# Editing a nanobody against nucleoid-associated protein AKJ08_0076

The target is the bacterial nucleoid-associated protein AKJ08_0076, or possibly one domain of it: MPGFDYNTLMRQVRKMQEEAAKKKEELAATVRVEGKAGDGLVVATVNGVREVVALKIDPKAVDPSDVSMLEDLIIAAVNQAMQEAKVKEDAEMGKLTGGIKIPGLTM

The starting nanobody, numbered sequentially along the chain: QVQLVESGGGLVQAGGSLRLSCAASGILFRFYNMAWYRQDPGKQRALVARITRDGSINYDDSVKGRFTISRDNAKNTVHLQMNSLKPEDTAVYYCNAKGEVRGHEYWGQGTQVTVSS

Backbone model:
């Protein structure tokens, strides 16, 4: 009579953890997401695990008299890329768990 | 130094008009969202009108059809044309400039608008 036993459950949990780790490595290597601010004058690129990997700043966004606006544009571009990358990462990790949140596994 | 300087306030009779101006210096004005707020004694500042850097406009319901916000990026100014003024419009009006990141904002010192019956 088939049923879950503890050893079968723990093997499935470990396999999901291994697959999640491999998926994150894949996302970091292959996924790039751009965020933009200032009409595209500042562009940030984030990878699939939400690491910033590039910034491109057009000189038109730079004025020494208002450095705080350049900082604002950079932060806005990075935050946009981070949010979009989070959506992609959550979707890919959701595929591994079938959309079910398992405490301690999907974070 | 960042400065937002309001002008154009004053005393006017009900039904009259005023034009508020806010001159900005020390900022890349075209990248800021601009707004006018009002403050009644003992209350928090309340939004009157907003114009974003790309030109989108929002008004508080109490002023729709009577007030018009505009901006001139070449002159670094934002304006509030206030028509058909009512005694209820009496308040201190503040110019506000916001970047895209929360908390990145500047305020003017305010200009008094008084509307008499």
């Amino acid at each position: 009579m088939p049923g879950f036993d503890y050893n079968t459950l723990m093997r499935q949990v470990r396999k999901m953890q291994e697959e999640a780790a491999k998926k994150k490595e894949e996302l970091a290597a292959t996924v790039r997401v751009e965020g933009k601010a200032g009409d595209g004058l500042v562009v940030a690129t984030v990878n699939g695990v939400r690491e910033v990997v590039a910034l491109k700043i057009d000189p038109k966004a730079v004025d020494p008299s208002d450095v705080s606006m350049l900082e604002d544009l950079i932060i806005a571009a990075v935050n946009q890329a981070m949010q979009e990358a989070k959506v992609k990462e959550d979707a890919e990790m959701g595929k591994l768990t079938g959309g079910i949140k398992i405490p301690g596994l999907t974070m | 130094q960042v400065q937002l300087v309001e002008s154009g306030g004053g005393l006017v009779q009900a039904g009259g008009s005023l034009r508020l101006s806010c001159a900005a210096s020390g900022i890349l004005f075209r990248f800021y969202n601009m707004a006018w707020y009002r403050q009644d004694p003992g209350k928090q500042r309340a939004l009157v009108a907003r114009i974003t850097r790309d030109g989108s406009i929002n008004y508080d319901d109490s002023v729709k059809g009577r007030f018009t916000i505009s901006r001139d990026n070449a002159k670094n100014t934002v304006h509030l044309q206030m028509n058909s003024l009512k005694p209820e419009d009496t308040a201190v009006y503040y110019c506000n400039a916001k970047g895209e990141v929360r908390g990145h904002e500047y305020w003017g010192q305010g200009t008094q608008v008084t509307v008499s019956s």

Every structure and binding outcome here is a computed prediction, with no measurement behind it.

## Variant 1

Q: Assume we edit the binder's leucine 28 to tyrosine in CDR1 and glutamate 100 to arginine in CDR3. Is binding predicted to drop?

A: Yes, it is. Neither design has a reliable pose, so contacts cannot explain the drop, and neither edit can be blamed alone. The starting design remains the incumbent, the best so far.

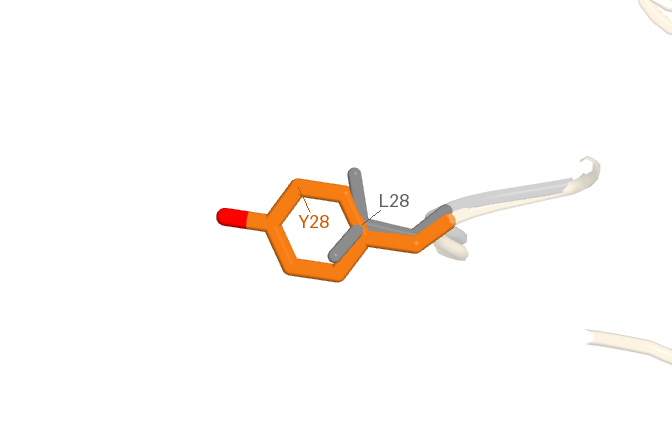
Leucine 28 to tyrosine, with the old binder laid onto the new pose and no target residue close enough to draw; close-ups show old side chains gray, new ones orange and target residues blue. Throughout, dashed lines are the polar contacts of just the one model drawn; the text follows the consensus of the predictions, so the two can differ.

## Variant 2

Q: Before I order leucine 28 to aspartate alone, is it expected to hurt binding?

A: Yes, predicted binding suffers. A hydrophobic side chain becomes a charged one, but the pose stays too uncertain to supply a reason. Leu28 stays.

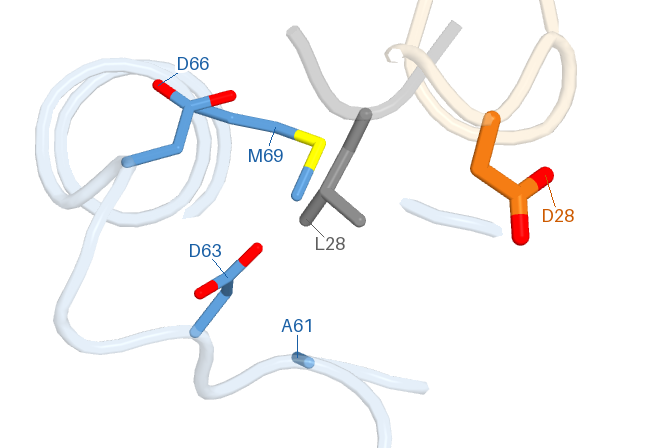
Leucine 28 to aspartate, with target Ala61, Asp63, Asp66 and Met69.

## Variant 3

Q: Does aspartate 54 to glycine, in CDR2, impair modelled binding?

A: No, it improves it, and this variant becomes the incumbent. A credible pose emerges, although Gly54 makes no consistent contact with the target. The benefit may be indirect, from a more flexible loop or one less negative charge facing an acidic site.

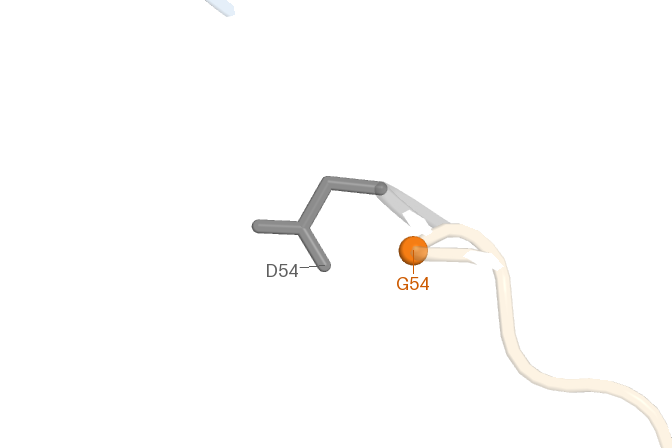
Aspartate 54 to glycine, with no target residue close enough to draw.

## Variant 4

Q: How does arginine 30 to valine, in CDR1, affect predicted affinity?

A: It decreases, and the edit is dropped. Arg30 only grazes the target's Asp39, Leu41 and Lys60, yet with valine the pose becomes uncertain. A long, positive side chain near Asp39 may matter more than that light contact suggests.

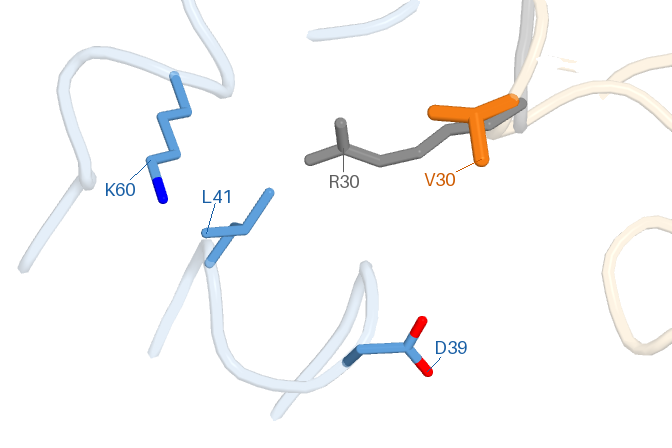
Arginine 30 to valine, with target Asp39, Leu41 and Lys60.

## Variant 5

Q: Would you kindly tell me whether glycine 99 to alanine, in CDR3, is predicted to bind more tightly or more loosely than the incumbent?

A: Far more loosely, so Gly99 stays. Glycine just brushes the target's Met69, and alanine leaves no dependable pose. So slight a contact does not explain so large a loss.

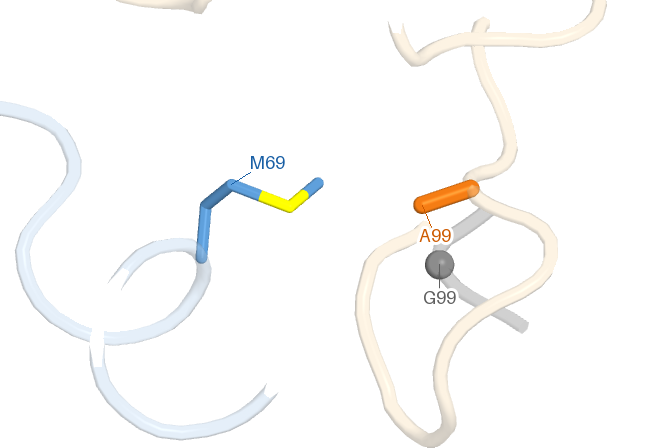
Glycine 99 to alanine, with target Met69.

## Variant 6

Q: Suppose we edit tyrosine 32 to isoleucine in CDR1. Is binding predicted to drop?

A: Yes, sharply. Tyr32 hydrogen-bonds to the target's Asp66 and lies against both Asp66 and Met69. Isoleucine offers neither an aromatic ring nor a hydroxyl, which may be why the pose no longer settles. Tyr32 stays.

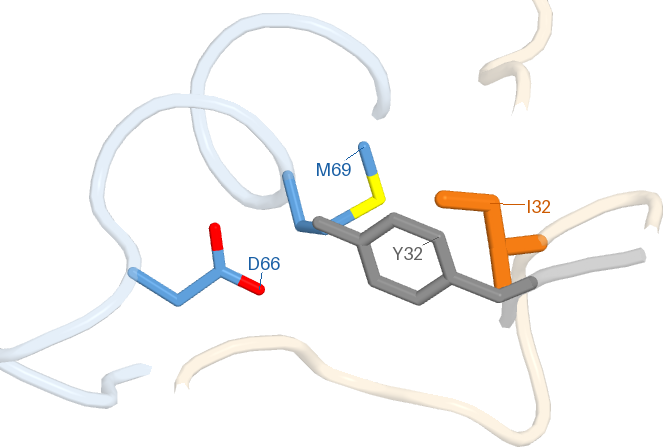
Tyrosine 32 to isoleucine, with target Asp66 and Met69.

## Variant 7

Q: Before I order isoleucine 27 to methionine with leucine 28 to asparagine, is this CDR1 pair expected to hurt binding?

A: Yes, predicted binding suffers greatly, and both edits are dropped. Ile27 rests on the target's Asp66, while Leu28 touches Asp63 and Met69 and hydrogen-bonds to Asp66 through its backbone. The variant has no reliable pose. Polar asparagine may cover Met69 poorly, but the two effects cannot be separated.

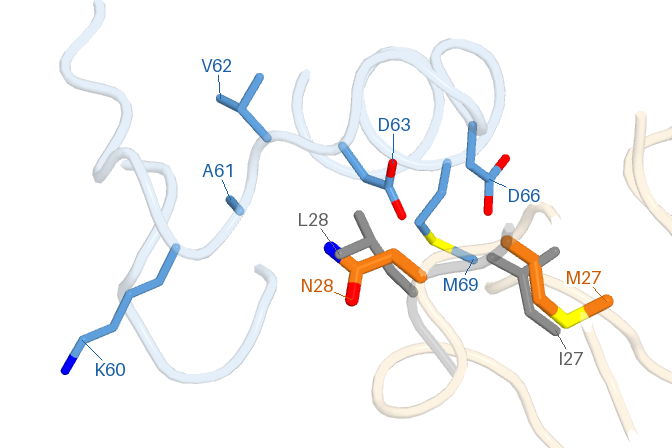
Leucine 28 to asparagine and isoleucine 27 to methionine, with target Lys60, Ala61, Val62, Asp63, Asp66 and Met69.

## Variant 8

Q: Does arginine 53 to isoleucine, in CDR2, impair modelled binding?

A: Yes, severely. Arg53 forms a salt bridge with the target's Asp39, which uncharged isoleucine cannot do, and the pose becomes uncertain. Losing positive charge beside this acidic loop is a plausible cause. Arg53 stays.

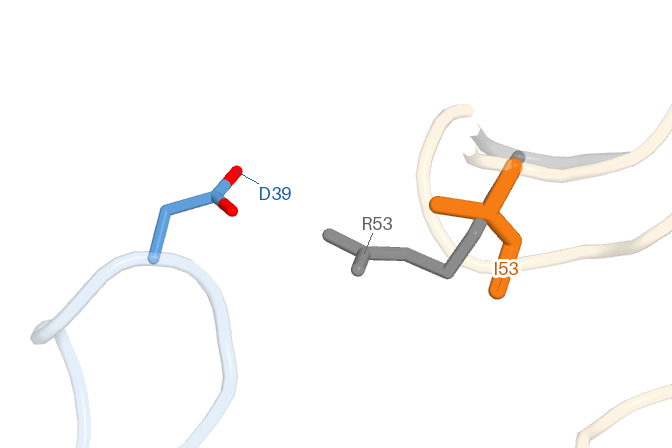
Arginine 53 to isoleucine, with the variant laid onto the earlier design's pose and target Asp39 drawn.

## Variant 9

Q: What does glycine 99 to leucine do to predicted affinity?

A: It decreases steeply, and the incumbent stands. Glycine's faint contact with the target's Met69 again gives way to an unresolved pose. This CDR3 may lack room for leucine, or may need glycine's backbone freedom.

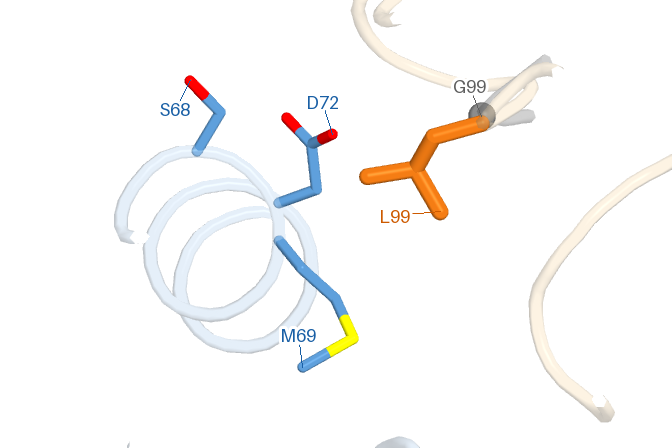
Glycine 99 to leucine, with target Ser68, Met69 and Asp72.

## Variant 10

Q: Could you tell me whether glycine 26 to serine in CDR1, with valine 101 to tyrosine in CDR3, tightens or loosens predicted binding?

A: It tightens it, and both edits enter the incumbent. Gly26 had a backbone hydrogen bond to the target's Ser65; Ser26 instead sits against Asp66 and hydrogen-bonds to it, a natural role for a hydroxyl. Val101 touched the target's helix at Asp72 and Ile75; Tyr101 touches Asp72 and Ala76 and adds a backbone hydrogen bond to Asp72.

Elsewhere, the binder's Val2 meets Asp66, and Ile27 moves from Asp66 to Asp63. Leu28's backbone bond and Arg53's salt bridge disappear, so neither is indispensable. Neither edit can take the credit alone.

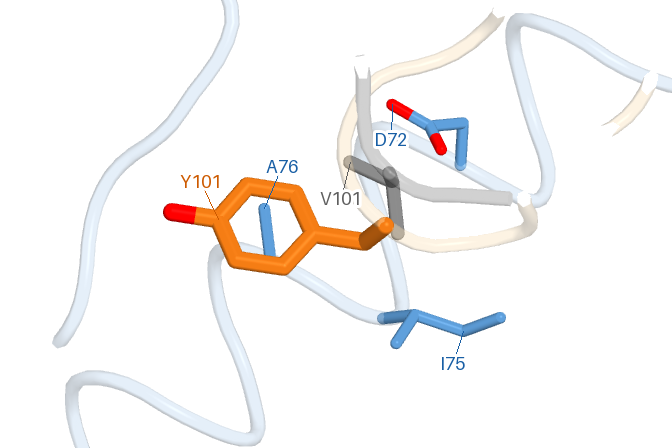
Valine 101 to tyrosine, with target Asp72, Ile75 and Ala76.

## Variant 11

Q: Assume we now edit tyrosine 101 to isoleucine. Is binding predicted to drop?

A: No, it is predicted to rise, giving a new incumbent. Ile101 gives up the backbone bond to the target's Asp72 but nestles against Asp72, Ile75 and Ala76. A branched aliphatic side chain seems to suit this largely hydrophobic patch of helix.

Its neighbors adjust too. The binder's Arg102 trades its packing and backbone bond with Asp72 for a salt bridge, and now hydrogen-bonds to the backbone of the target's Ser68. The binder's His104 gains a hydrogen bond to Asp72.

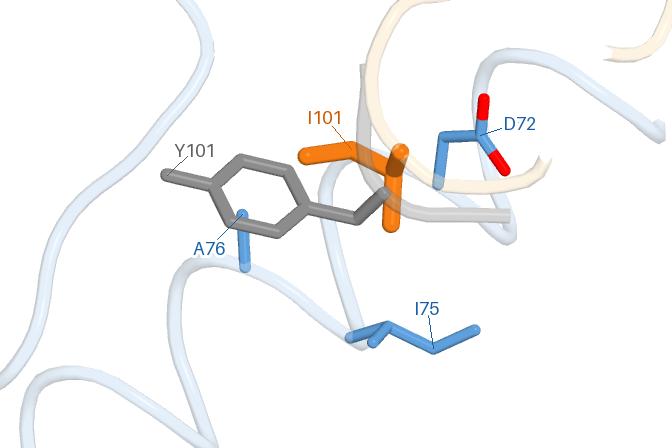
Tyrosine 101 to isoleucine, with target Asp72, Ile75 and Ala76.

## Variant 12

Q: Before I order serine 26 to arginine, is it expected to hurt binding?

A: Yes, predicted binding suffers, so Ser26 stays. Serine's hydrogen bond and packing with the target's Asp66 are lost, and arginine merely leans on Ser65. The binder's Gln1 and Val2 lose their backbone bonds to Ser65, perhaps displaced by the bulk. Regaining Leu28's bond to Asp66 and Arg53's bridge to Asp39 does not compensate.

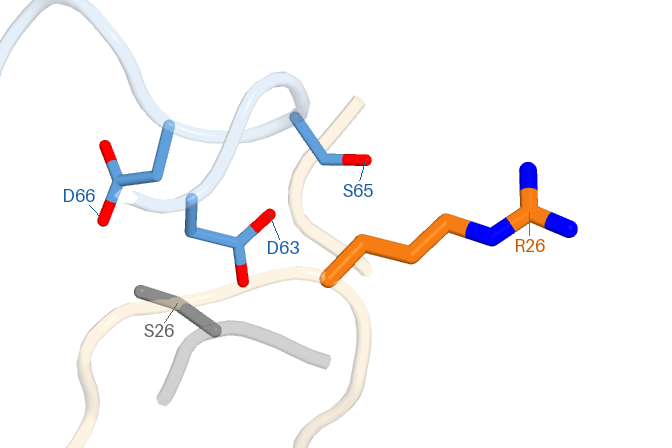
Serine 26 to arginine, with target Asp63, Ser65 and Asp66.

## Variant 13

Q: Does tyrosine 32 to glutamine impair modelled binding?

A: Yes, heavily, and the incumbent stands. Gln32 still touches the target's Met69 but no longer engages Asp66. Ser26 also loses its bond to Asp66, and the binder's N-terminus its bonds to Ser65, despite some new CDR1 packing elsewhere. Tyrosine's rigid ring may hold a hydrogen-bond donor where flexible glutamine does not.

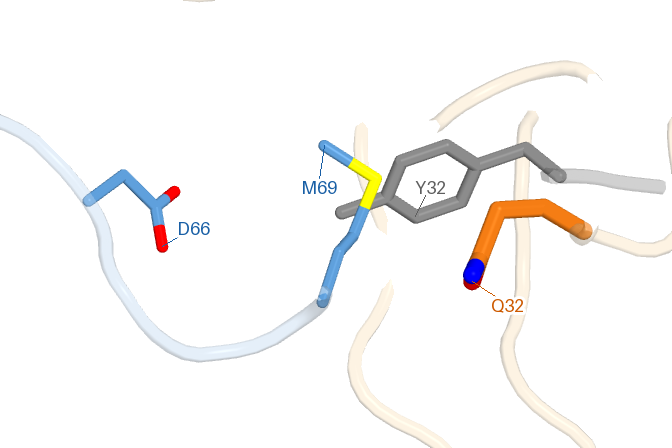
Tyrosine 32 to glutamine, with target Asp66 and Met69.

## Variant 14

Q: How does glycine 99 to alanine affect predicted affinity in the present incumbent?

A: There is no discernible effect, and the edit is not kept. Both residues skim the target's Met69 and Asp72. The binder's Arg102 gains packing on Asp72, while Ile101 loses Ile75 and His104 loses Met69 and its bond to Asp72. The same edit was very costly in variant 5, so its effect apparently depends on the surrounding design.

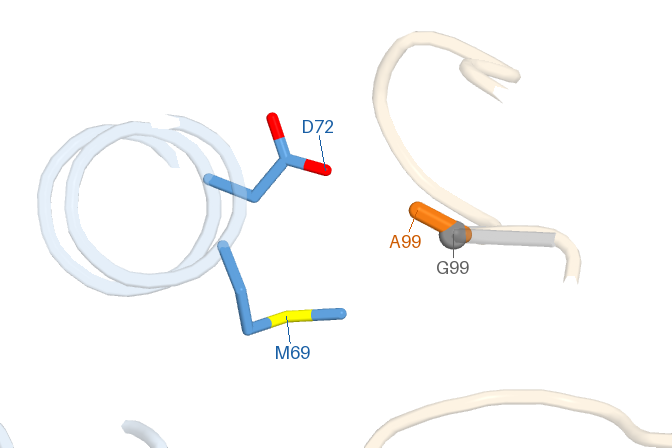
Glycine 99 to alanine, with target Met69 and Asp72.

## Variant 15

Q: Would you kindly tell me whether tyrosine 32 to aspartate is predicted to bind more tightly or more loosely?

A: Far more loosely, so Tyr32 stays. Its contacts with the target's Asp66 and Met69 give way to an uncertain pose. Aspartate lacks the ring and would probably repel Asp66.

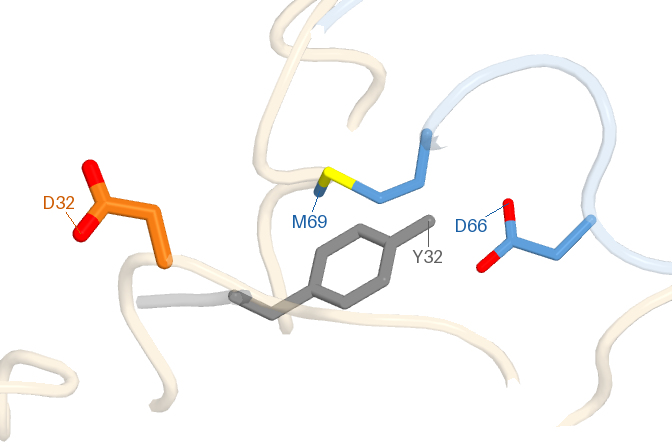
Tyrosine 32 to aspartate, with the variant laid onto the earlier design's pose and target Asp66 and Met69 drawn.

## Variant 16

Q: Suppose we edit glycine 99 to tyrosine. Is binding predicted to drop?

A: Yes, steeply, and the edit is dropped. Glycine lies lightly against the target's Met69 and Asp72, whereas tyrosine yields no trustworthy pose. Together with leucine, this suggests a gap that takes a methyl group at most.

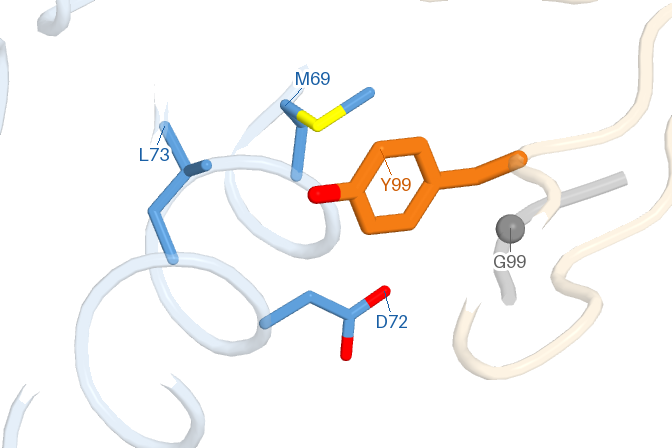
Glycine 99 to tyrosine, with target Met69, Asp72 and Leu73.

## Variant 17

Q: Before I order tyrosine 32 to serine, is it expected to hurt binding?

A: Yes, predicted binding suffers badly, and no firm pose remains. Serine keeps a hydroxyl but is probably too short to reach the target's Asp66 or cover Met69 as tyrosine does. Tyr32 stays.

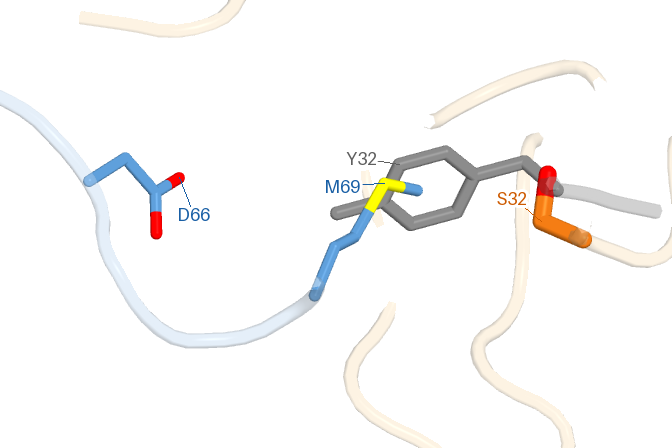
Tyrosine 32 to serine, with target Asp66 and Met69.

## Variant 18

Q: Does arginine 30 to lysine impair modelled binding?

A: No, it is left about level, and the incumbent keeps Arg30. Arginine now forms a salt bridge with the target's Asp39, and lysine preserves it. Set beside the valine result, this suggests that charge and reach are what count.

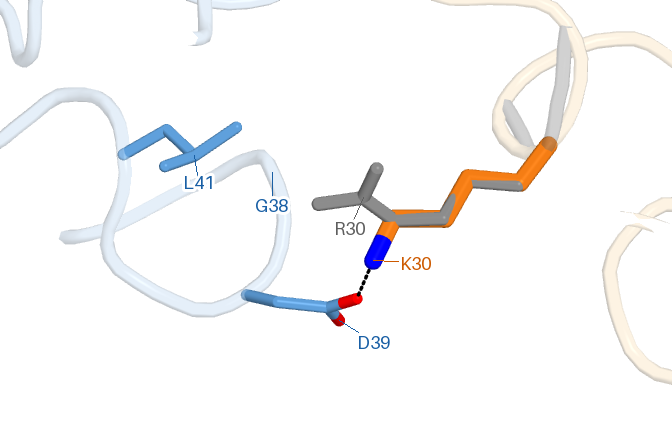
Arginine 30 to lysine, with target Gly38, Asp39 and Leu41.

## What the predictions favor

The best design overall is variant 11: QVQLVESGGGLVQAGGSLRLSCAASSILFRFYNMAWYRQDPGKQRALVARITRGGSINYDDSVKGRFTISRDNAKNTVHLQMNSLKPEDTAVYYCNAKGEIRGHEYWGQGTQVTVSS

It carries glycine 26 to serine, aspartate 54 to glycine and valine 101 to isoleucine. It is predicted to bind far better than the start, with a moderately confident interface.

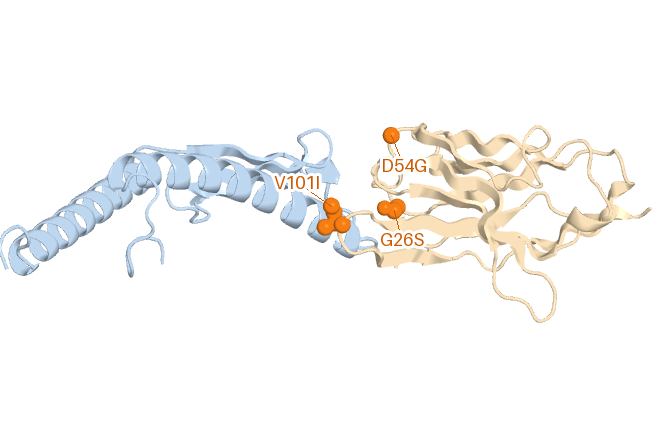
The whole final complex, with the target pale blue, the binder pale orange and side chains that differ from the start as orange spheres.

The predictions favor hydrophobic cover for the target's Met69 and its surroundings. In CDR1, Leu28 lies on Ala61 and Met69, and Phe31 on Gly38, Leu41, Met69 and Leu73. In CDR3, aliphatic Ile101 covers Ile75 and Ala76. Tyr32 joins packing on Met69 to a hydrogen bond with Asp66, and every replacement tried fares far worse.

Around this core, the target's acidic residues are best met by donors and positive charges: small Ser26 for Asp66, arginine or lysine at binder position 30 for Asp39, Arg102 for Glu71 and Asp72, and His104 for Asp72. The binder's backbone contributes too, with Gln1 and Val2 bonding to Ser65 and Ile27 to Asp63. Phe31, Arg102, His104 and the N-terminus are never edited, so their importance rests on modelled contacts alone.

The predictions argue against bulk at binder positions 26 and 99, aspartate at 28 or 54, swapping the positive charge at 30 or 53 for a hydrophobic side chain, and giving up the tyrosine at 32.